# Design review: an antibody Fv against a YCII-related domain

The target was a bacterial YCII-related domain-containing protein: MQFLIIAHDGTDEGALERRMAVREPHIIGARAMKAAGTMIVGGAILDDDGRMIGSSCIVEMPDRAAVDAWLASDPYVTAGVWREIEVRPFRCAQLD

The starting Fv, with heavy (HC) and light (LC) chains each numbered sequentially: VH: EVQLVQSGAEVKKPGSSVKVSCKASGYTFNSYAISWVRQAPGQGLEWMGVIRPKRGNTNYAQKFQGRVTITADESTSTAYMELSSLRSEDTAVYYCARAQKGYYGDIHYWGQGTLVTVSS VL: NFMLTQPHSVSESPGKTVTISCTRSSGKIFVFYVQWYQQRPGSAPTTVIYEHDKRPSGVPDRFSGSIDSSSNSASLTISGLKTEDEADYYCQSLDGKTFHLVFGGGTKLTVL

Modelled complex:
């Protein structure tokens, strides 16, 4: 089952630097998920000036409980990078 | 509302272990991390570690690594902190503390504290 | 890890304003959120400021938090001091490398 994740960073002065400070362990986890087939696609949400202000991704997981377990362990959640997170059931279109 | 109610005071001998409980109510237990913080008499607050109850994953302060074990039981909404190889300098008030949802870098609710006295 | 350094004690008269500082020894103060806790004698701590400058429900607005990038410090400001504000105050932040919580040494506020 696929899920769309929309996560928004904090709006405080330190939000971007906080994201950058813990990005390495976050990307290590995301690479592992990609290799396991659970991360379909992911990236940063940008403002009009190209500054990272959030993240969005599509994950393939058995159920919402698996998504919540991943989010509970992700460095961006643990360190307070992602301050608001929306999780929606999702269906990728077949475009070929 | 949100409550963290801890087990009662304990008197322990050096070399023994203590296990303090923290019963949570008024919220979804698995959605929030629980930290343990201690305070020796006349001293400041000292963070010991944290647990995420859903998966049971923990992170411990280096000072307590190897002596502290933090656990959680979802069925009873109770967190536990066990400290082994007790010494007199472990005499302190031990607090459980709940963070915000997901994020554990802060504390929003505190238990009442449990005095542990280590003496011969 | 880093240290959070607070003055050992501060004092001020009722009705006045006091500011308690919290200086971070390494890494920038604004990157990870700073919290403030109040502990009255014989009681458990309570949270008075989180996320640098936010107040939990029930905390009066005479308590405020701020950060200053130039001095690499956070401040707790208490205006309109009352005798019940006499307590120990601790700042706290997260270590972004270890994900450990770090407390300042604490400040005893005396209301004279």
């Amino acid at each position: 089952m696929q899920f769309l994740i929309i996560a928004h960073d904090g709006t405080d002065e330190g939000a971007l630097e906080r994201r950058m400070a813990v990005r390495e362990p976050h990307i290590i986890g995301a690479r592992a998920m990609k290799a396991a087939g659970t991360m379909i696609v992911g990236g940063a949400i940008l403002d009009d000036d190209g500054r990272m202000i959030g993240s969005s991704c599509i994950v393939e997981m058995p159920d919402r409980a698996a998504v919540d377990a991943w989010l509970a362990s992700d460095p961006y959640v643990t360190a307070g990078v992602w301050r608001e997170i929306e999780v929606r059931p999702f269906r990728c279109a077949q475009l070929d | 509302e949100v409550q963290l109610v801890q087990s009662g005071a304990e008197v322990k001998k050096p070399g023994s272990s203590v296990k303090v409980s923290c019963k949570a109510s008024g919220y979804t237990f698995n959605s929030y991390a629980i930290s343990w913080v201690r305070q020796a008499p006349g001293q400041g607050l000292e963070w010991m570690g944290v647990i995420r109850p859903k998966r049971g994953n923990t992170n411990y302060a280096q000072k307590f690594q190897g002596r502290v074990t933090i656990t959680a039981d979802e069925s009873t909404s109770t967190a536990y902190m066990e400290l082994s190889s007790l010494r007199s300098e472990d005499t302190a008030v031990y607090y459980c503390a709940r963070a915000q949802k997901g994020y554990y870098g802060d504390i929003h609710y505190w238990g009442q504290g449990t005095l542990v006295t280590v003496s011969s | 890890n880093f240290m959070l350094t607070q003055p050992h004690s501060v004092s001020e008269s009722p009705g006045k304003t006091v500011t308690i500082s919290c200086t971070r020894s390494s890494g920038k103060i604004f990157v990870f959120y700073v919290q403030w806790y109040q502990q009255r004698p014989g009681s458990a701590p309570t949270t008075v400021i989180y996320e640098h400058d936010k107040r939990p429900s029930g905390v009066p607005d005479r308590f405020s938090g701020s950060i200053d990038s130039s001095s690499n410090s956070a401040s707790l400001t208490i205006s309109g001091l009352k005798t019940e504000d006499e307590a120990d105050y601790y700042c706290q932040s997260l270590d972004g490398k270890t994900f450990h919580l770090v407390f300042g040494g604490g400040t005893k506020l005396t209301v004279l």

All structures and effects on binding described here were computed predictions, not measurements.

Round 1. Relative to the starting parent, LC F32I was predicted to bind far worse. The phenylalanine had rested against R18, A21 and V22 on a target helix, whereas the variant could not be placed reliably on the target. Isoleucine is also hydrophobic, so the site presumably needed the breadth of a flat ring.

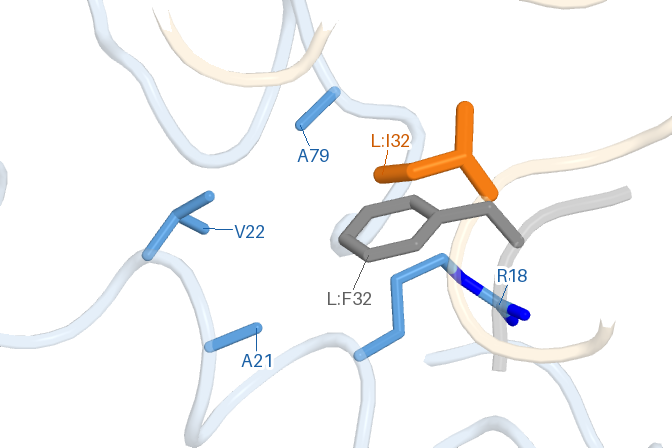
LC F32I beside target R18, A21, V22 and A79, with the old side chain gray, the new one orange and target residues blue. These views use one predicted model apiece and draw its polar contacts as dashes; only those that persist from model to model count as bonds in the text.

Round 2. In the LC K28Y variant, the binder's modelled hold on the target was much weaker. The lysine had formed a salt bridge with target E17, which a neutral tyrosine cannot supply. No dependable complex emerged, suggesting that this charge pair helped anchor CDR-L1.

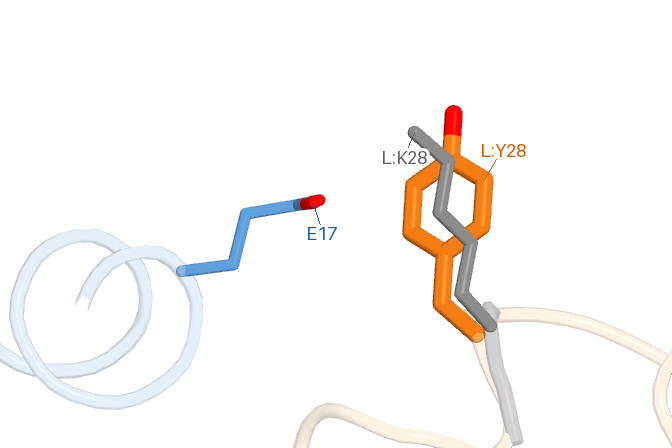
LC K28Y near target E17, with the variant laid onto the parent's pose.

Round 3. Once LC Y33W was in the sequence, predicted affinity was about unchanged, and the parent was kept. Tryptophan gave up the tyrosine's hydrogen bonds to target D12 and R18, but still lay against D12, R18 and R83 and also reached G80. Elsewhere, HC R52 gained contact with target S73 and T78, and HC K54 with A69, while LC F99 lost T78. The added packing may have offset the losses, or the hydrogen bonds may have mattered little.

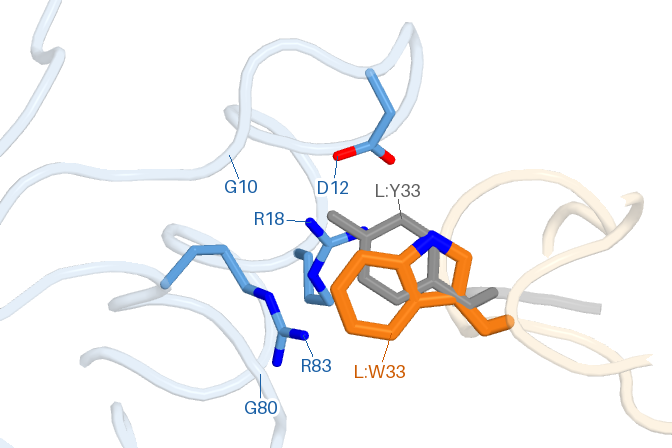
LC Y33W among target G10, D12, R18, G80 and R83.

Round 4. With HC G102T and LC F32H/Y33L, the binder was expected to hold the target far less firmly. In the parent, the glycine only grazed target V77 and T78, while the LC rings together covered D12, R18, A21, V22 and R83. The variant had no trustworthy binding geometry. Exchanging those rings for a polar histidine and an aliphatic leucine was a plausible cause, but no replacement could be singled out.

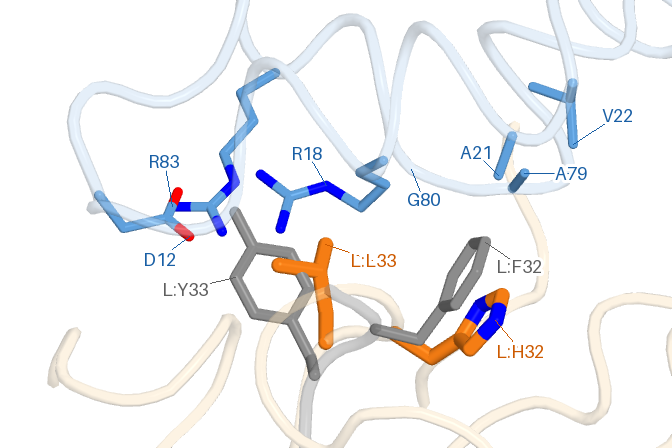
LC F32H/Y33L near target D12, R18, A21, V22 and R83.

Round 5. LC E51R underperformed the parent by a wide margin in the prediction. This CDR-L2 glutamate had made a salt bridge with target R83, and the variant's position on the target was uncertain. Reversing the charge probably turned attraction into repulsion.

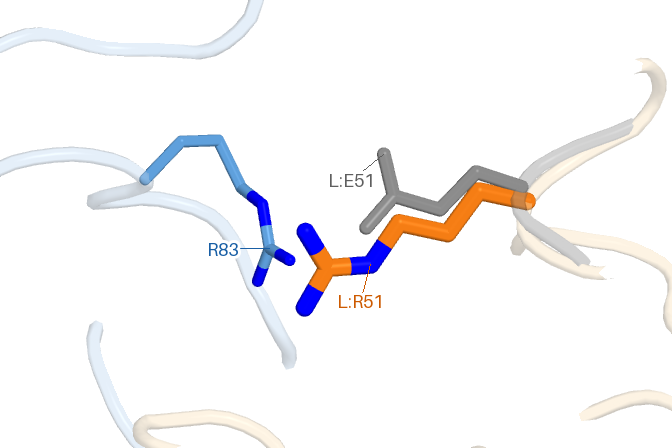
LC E51R near target R83, with the variant superimposed on the parent's pose.

Round 6. Compared with the parent, LC V31E was predicted to bind much more weakly. The valine had sat against target E17 and R18, with its backbone hydrogen-bonded to R18. No convincing arrangement was found for the variant. An acid so close to target E17 may have been repelled, and would have been costly to bury.

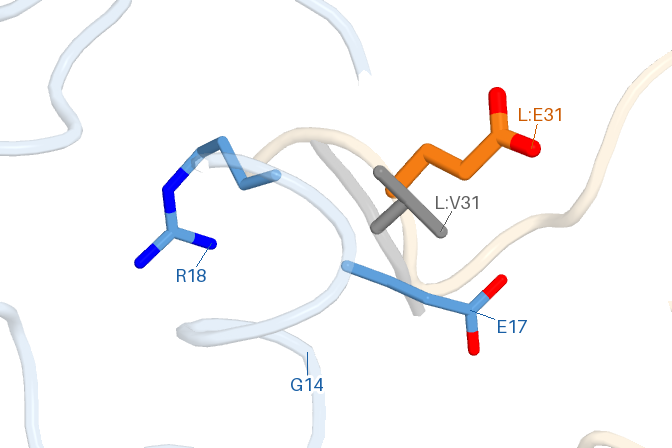
LC V31E near target G14, E17 and R18, with the variant overlaid on the parent's pose.

Round 7. In the HC R55N variant, the computed hold on the target was stronger, and this design became the parent. The CDR-H2 arginine had leaned on target A69. Asparagine only brushed A69, A72 and S73, while neighbouring HC K54 gained contact with A72. A shorter side chain may have let the loop settle against this helix, though the contacts explained the gain only in part.

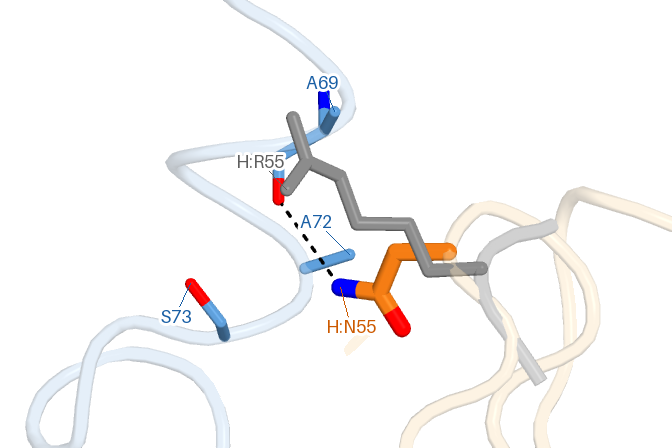
HC R55N beside target A69, A72 and S73.

Round 8. Once HC G102L/Y104N and LC F99N were introduced, predicted affinity was far lower. The leucine reached target A72 and V77, but HC N104 scarcely met T78, where the tyrosine had packed. LC F99 had covered target V22, P75, T78 and A79, whereas asparagine merely skimmed T78 and A79. Hydrogen bonds from HC R52 to target T78 and from HC Q100 to target R83 also disappeared. Lost hydrophobic coverage was a likely contributor, though the replacements were not separated.

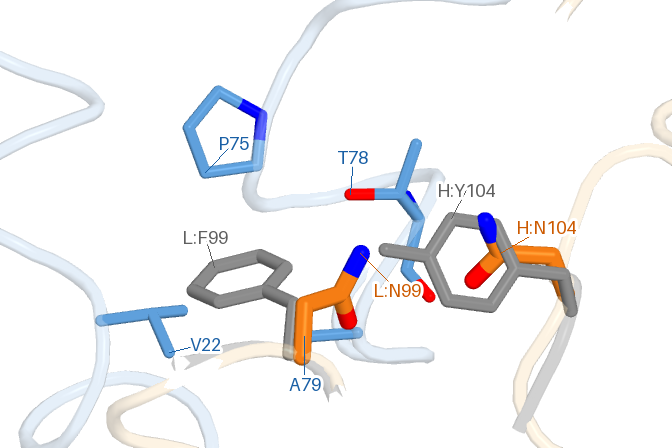
LC F99N and HC Y104N near target V22, P75, T78 and A79.

Round 9. With LC F32G, the modelled binder gripped the target much less firmly. Glycine left no side chain to cover target R18, A21 and V22, and the complex could not be modelled with confidence. Together with round 1, this pointed to a need for a large ring here.

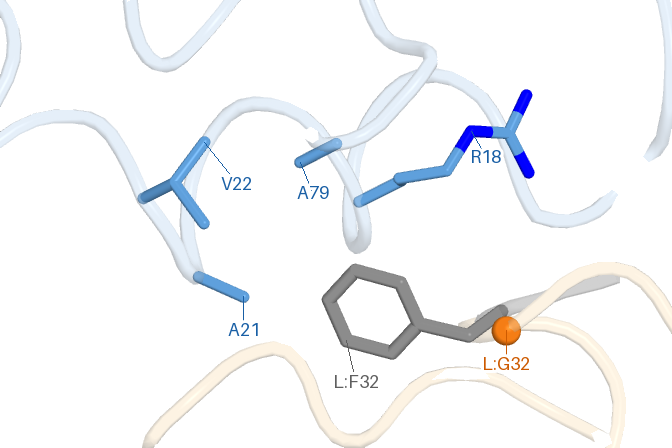
LC F32G beside target R18, A21, V22 and A79.

Round 10. LC F99M fell short of the parent in predicted binding. Methionine kept contact with target T78 and A79 but lost V22 and P75. HC R52 also lost its packing against target A72 and its hydrogen bond to T78. The flexible side chain apparently could not span the neighbouring helices as the CDR-L3 ring had.

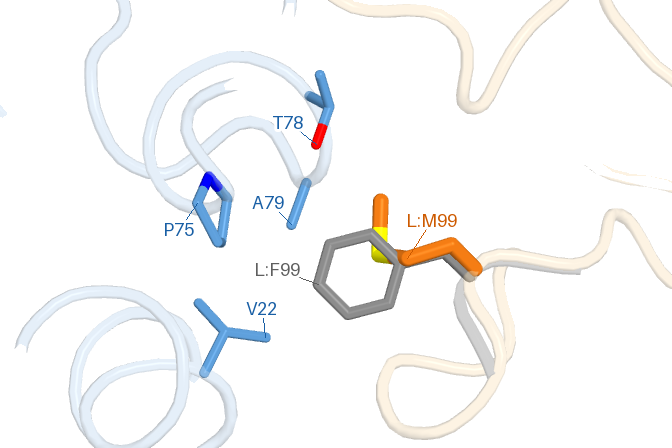
LC F99M among target V22, P75, T78 and A79.

Round 11. Relative to the parent, HC Y103K was expected to bind far worse. The CDR-H3 tyrosine had lain over target A79 and G80, and the variant found no reliable placement. Such small residues offer a shallow surface that plausibly suited a ring better than a charge, especially with the positive target R83 nearby.

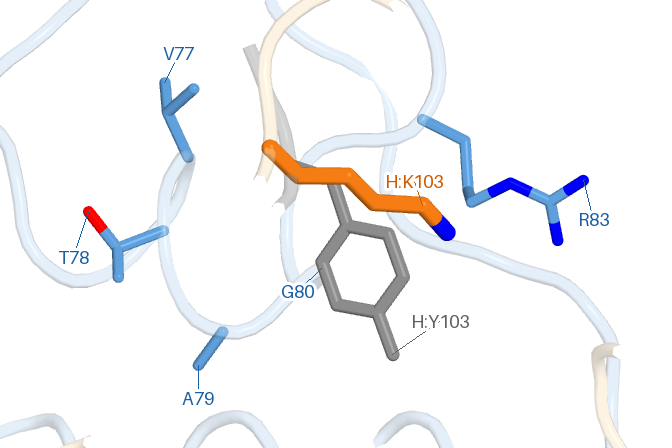
HC Y103K near target T78, A79, G80 and R83.

Round 12. In the LC K28A variant, the predicted hold was far weaker. The salt bridge to target E17 vanished, and alanine made no lasting contact in its place. Since a small replacement suffered as the bulky tyrosine had, the missing charge was a likelier explanation than crowding.

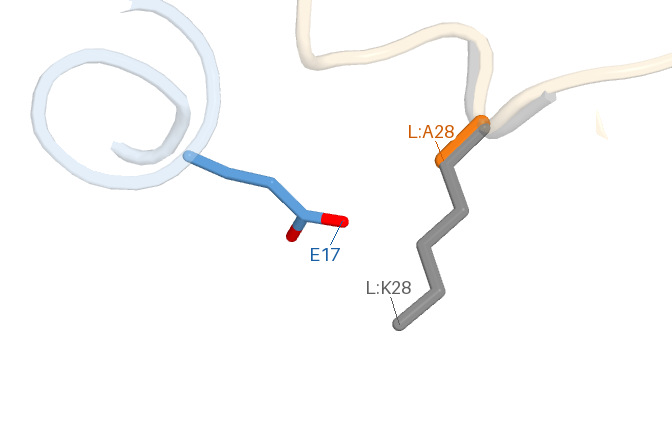
LC K28A near target E17.

Round 13. Once HC N55D/G102L and LC K28R were in place, computed affinity was lower. Arginine preserved the salt bridge to target E17 and leucine reached L71, but aspartate lost the asparagine's light contacts with A69, A72 and S73. HC R52 picked up target S73 while losing its packing against A72 and its hydrogen bonds to A72 and T78; HC Y103 gained T78. A loosened CDR-H2 may have outweighed the new contacts, but the responsible replacement was unclear.

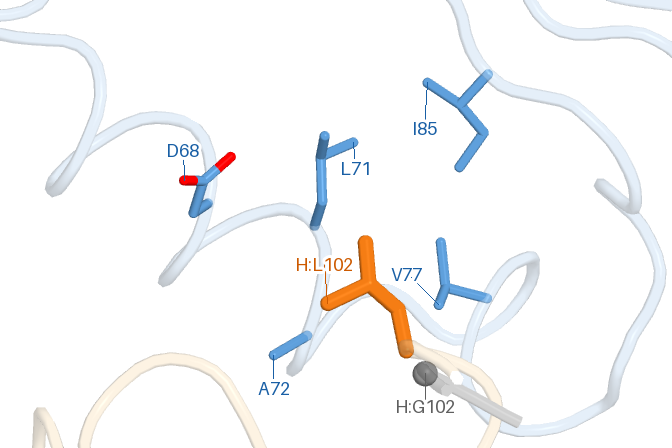
HC G102L among target D68, L71, A72, V77 and I85.

Round 14. With HC R52I and LC F30K/Y33F, the binder was predicted to hold the target more firmly, and all three were carried forward. LC K30 kept the old ring's contacts with target E13 and G14 and added salt bridges to E13 and E17. LC F33 still packed against target D12, R18 and R83 without the tyrosine's hydrogen bonds. HC I52 gave up hydrogen bonds to target T78 and the A72 backbone but rested against A72 and S73, while HC N55 gained a hydrogen bond to S73. Better charge matching at the acidic patch was an attractive explanation, although the gain belonged to the set.

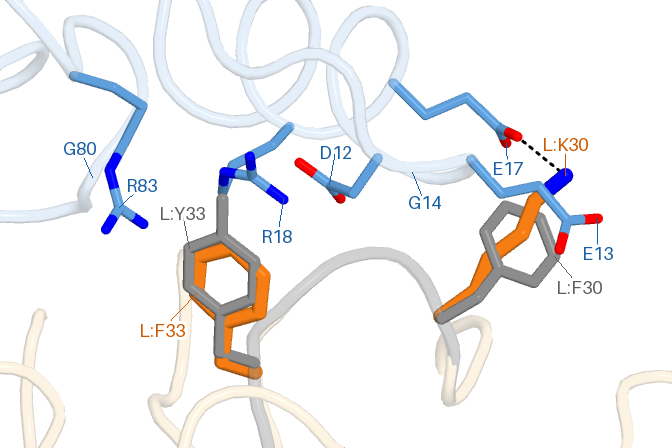
LC F30K/Y33F near target D12, E13, G14, E17, R18 and R83.

Round 15. LC G96R ranked far below the new parent in modelled binding. Glycine had made only glancing contact with target A21 and V22. Arginine packed against A21 and hydrogen-bonded to its backbone, while HC N55 lost its bond to target S73. These contacts did not explain so large a drop; CDR-L3 may have depended on glycine's small size or backbone freedom.

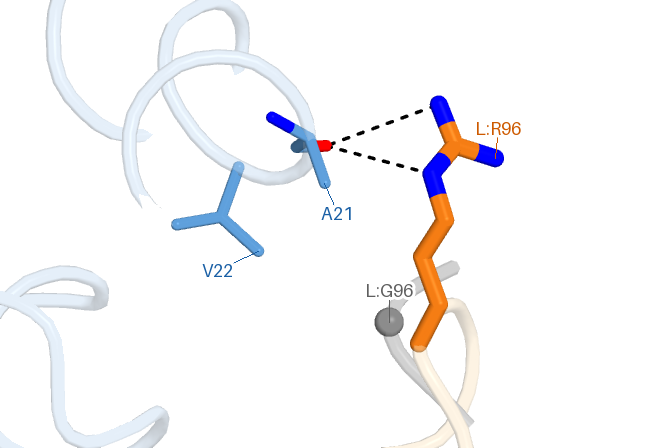
LC G96R beside target A21 and V22.

Round 16. Compared with the parent, HC K54I was predicted to bind better, and it was retained. Lysine had touched target D68, A69 and A72 without forming a salt bridge, and isoleucine kept only D68 and A69. No added contact accounted for the gain. A compact hydrophobic side chain may simply have been cheaper to bury against this helix than a flexible, charged one.

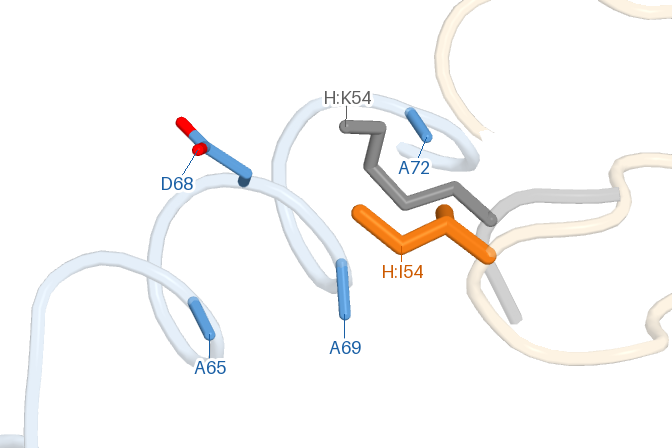
HC K54I near target A65, D68, A69 and A72.

Round 17. In the HC Y104N variant, the expected hold on the target was about the same, so the parent stayed. Asparagine kept the packing against target T78 and added a backbone-to-backbone hydrogen bond with it, while HC Y103 gained contact with target R83. The ring therefore seemed dispensable in this parent, hinting that the drop in round 8 owed more to the other replacements.

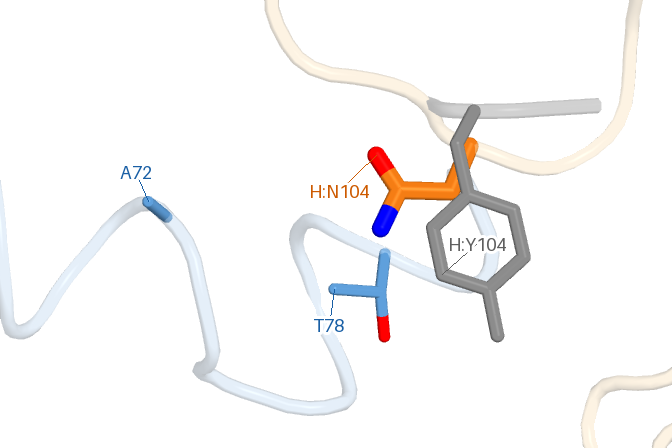
HC Y104N beside target A72 and T78.

The best design came from round 16, carried HC R52I/K54I/R55N and LC F30K/Y33F, and was predicted to bind far better than the start, with a confidently modelled interface: VH: EVQLVQSGAEVKKPGSSVKVSCKASGYTFNSYAISWVRQAPGQGLEWMGVIIPINGNTNYAQKFQGRVTITADESTSTAYMELSSLRSEDTAVYYCARAQKGYYGDIHYWGQGTLVTVSS VL: NFMLTQPHSVSESPGKTVTISCTRSSGKIKVFFVQWYQQRPGSAPTTVIYEHDKRPSGVPDRFSGSIDSSSNSASLTISGLKTEDEADYYCQSLDGKTFHLVFGGGTKLTVL

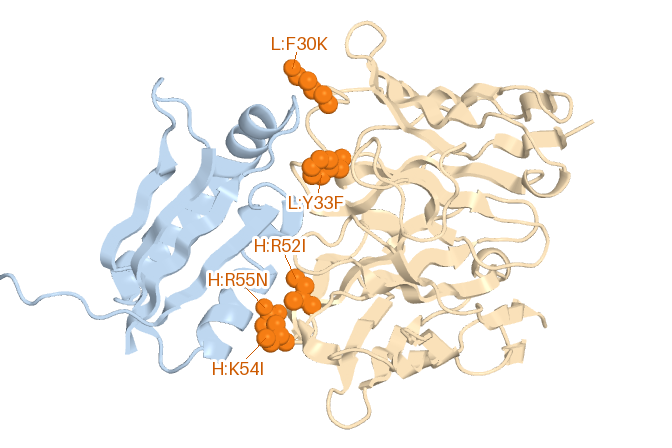
The whole final complex, with the target pale blue, the binder pale orange and side chains that differ from the start as orange spheres.

Overall, the predictions favored complementary charges: lysines at LC 28 and 30 facing the target's acidic E13 and E17 patch, and acids at LC 51 and HC 106 pairing with target R83, although HC 106 was never varied. They favored rings at LC 32 over target R18, A21 and V22, at LC 99 across V22, P25, P75 and A79, and at HC 103 over T78, A79 and G80. LC 33 accepted different aromatic side chains without needing a hydroxyl, and HC 104 tolerated asparagine. Along the target helix from D68 to S73, the preferred CDR-H2 had compact, neutral side chains, with isoleucines at HC 52 and 54 and a hydrogen-bonding asparagine at HC 55. The predictions argued against breaking the salt bridges, giving up the rings at LC 32, LC 99 or HC 103, putting an acid in place of LC V31, or exchanging LC G96 for a bulky, charged residue.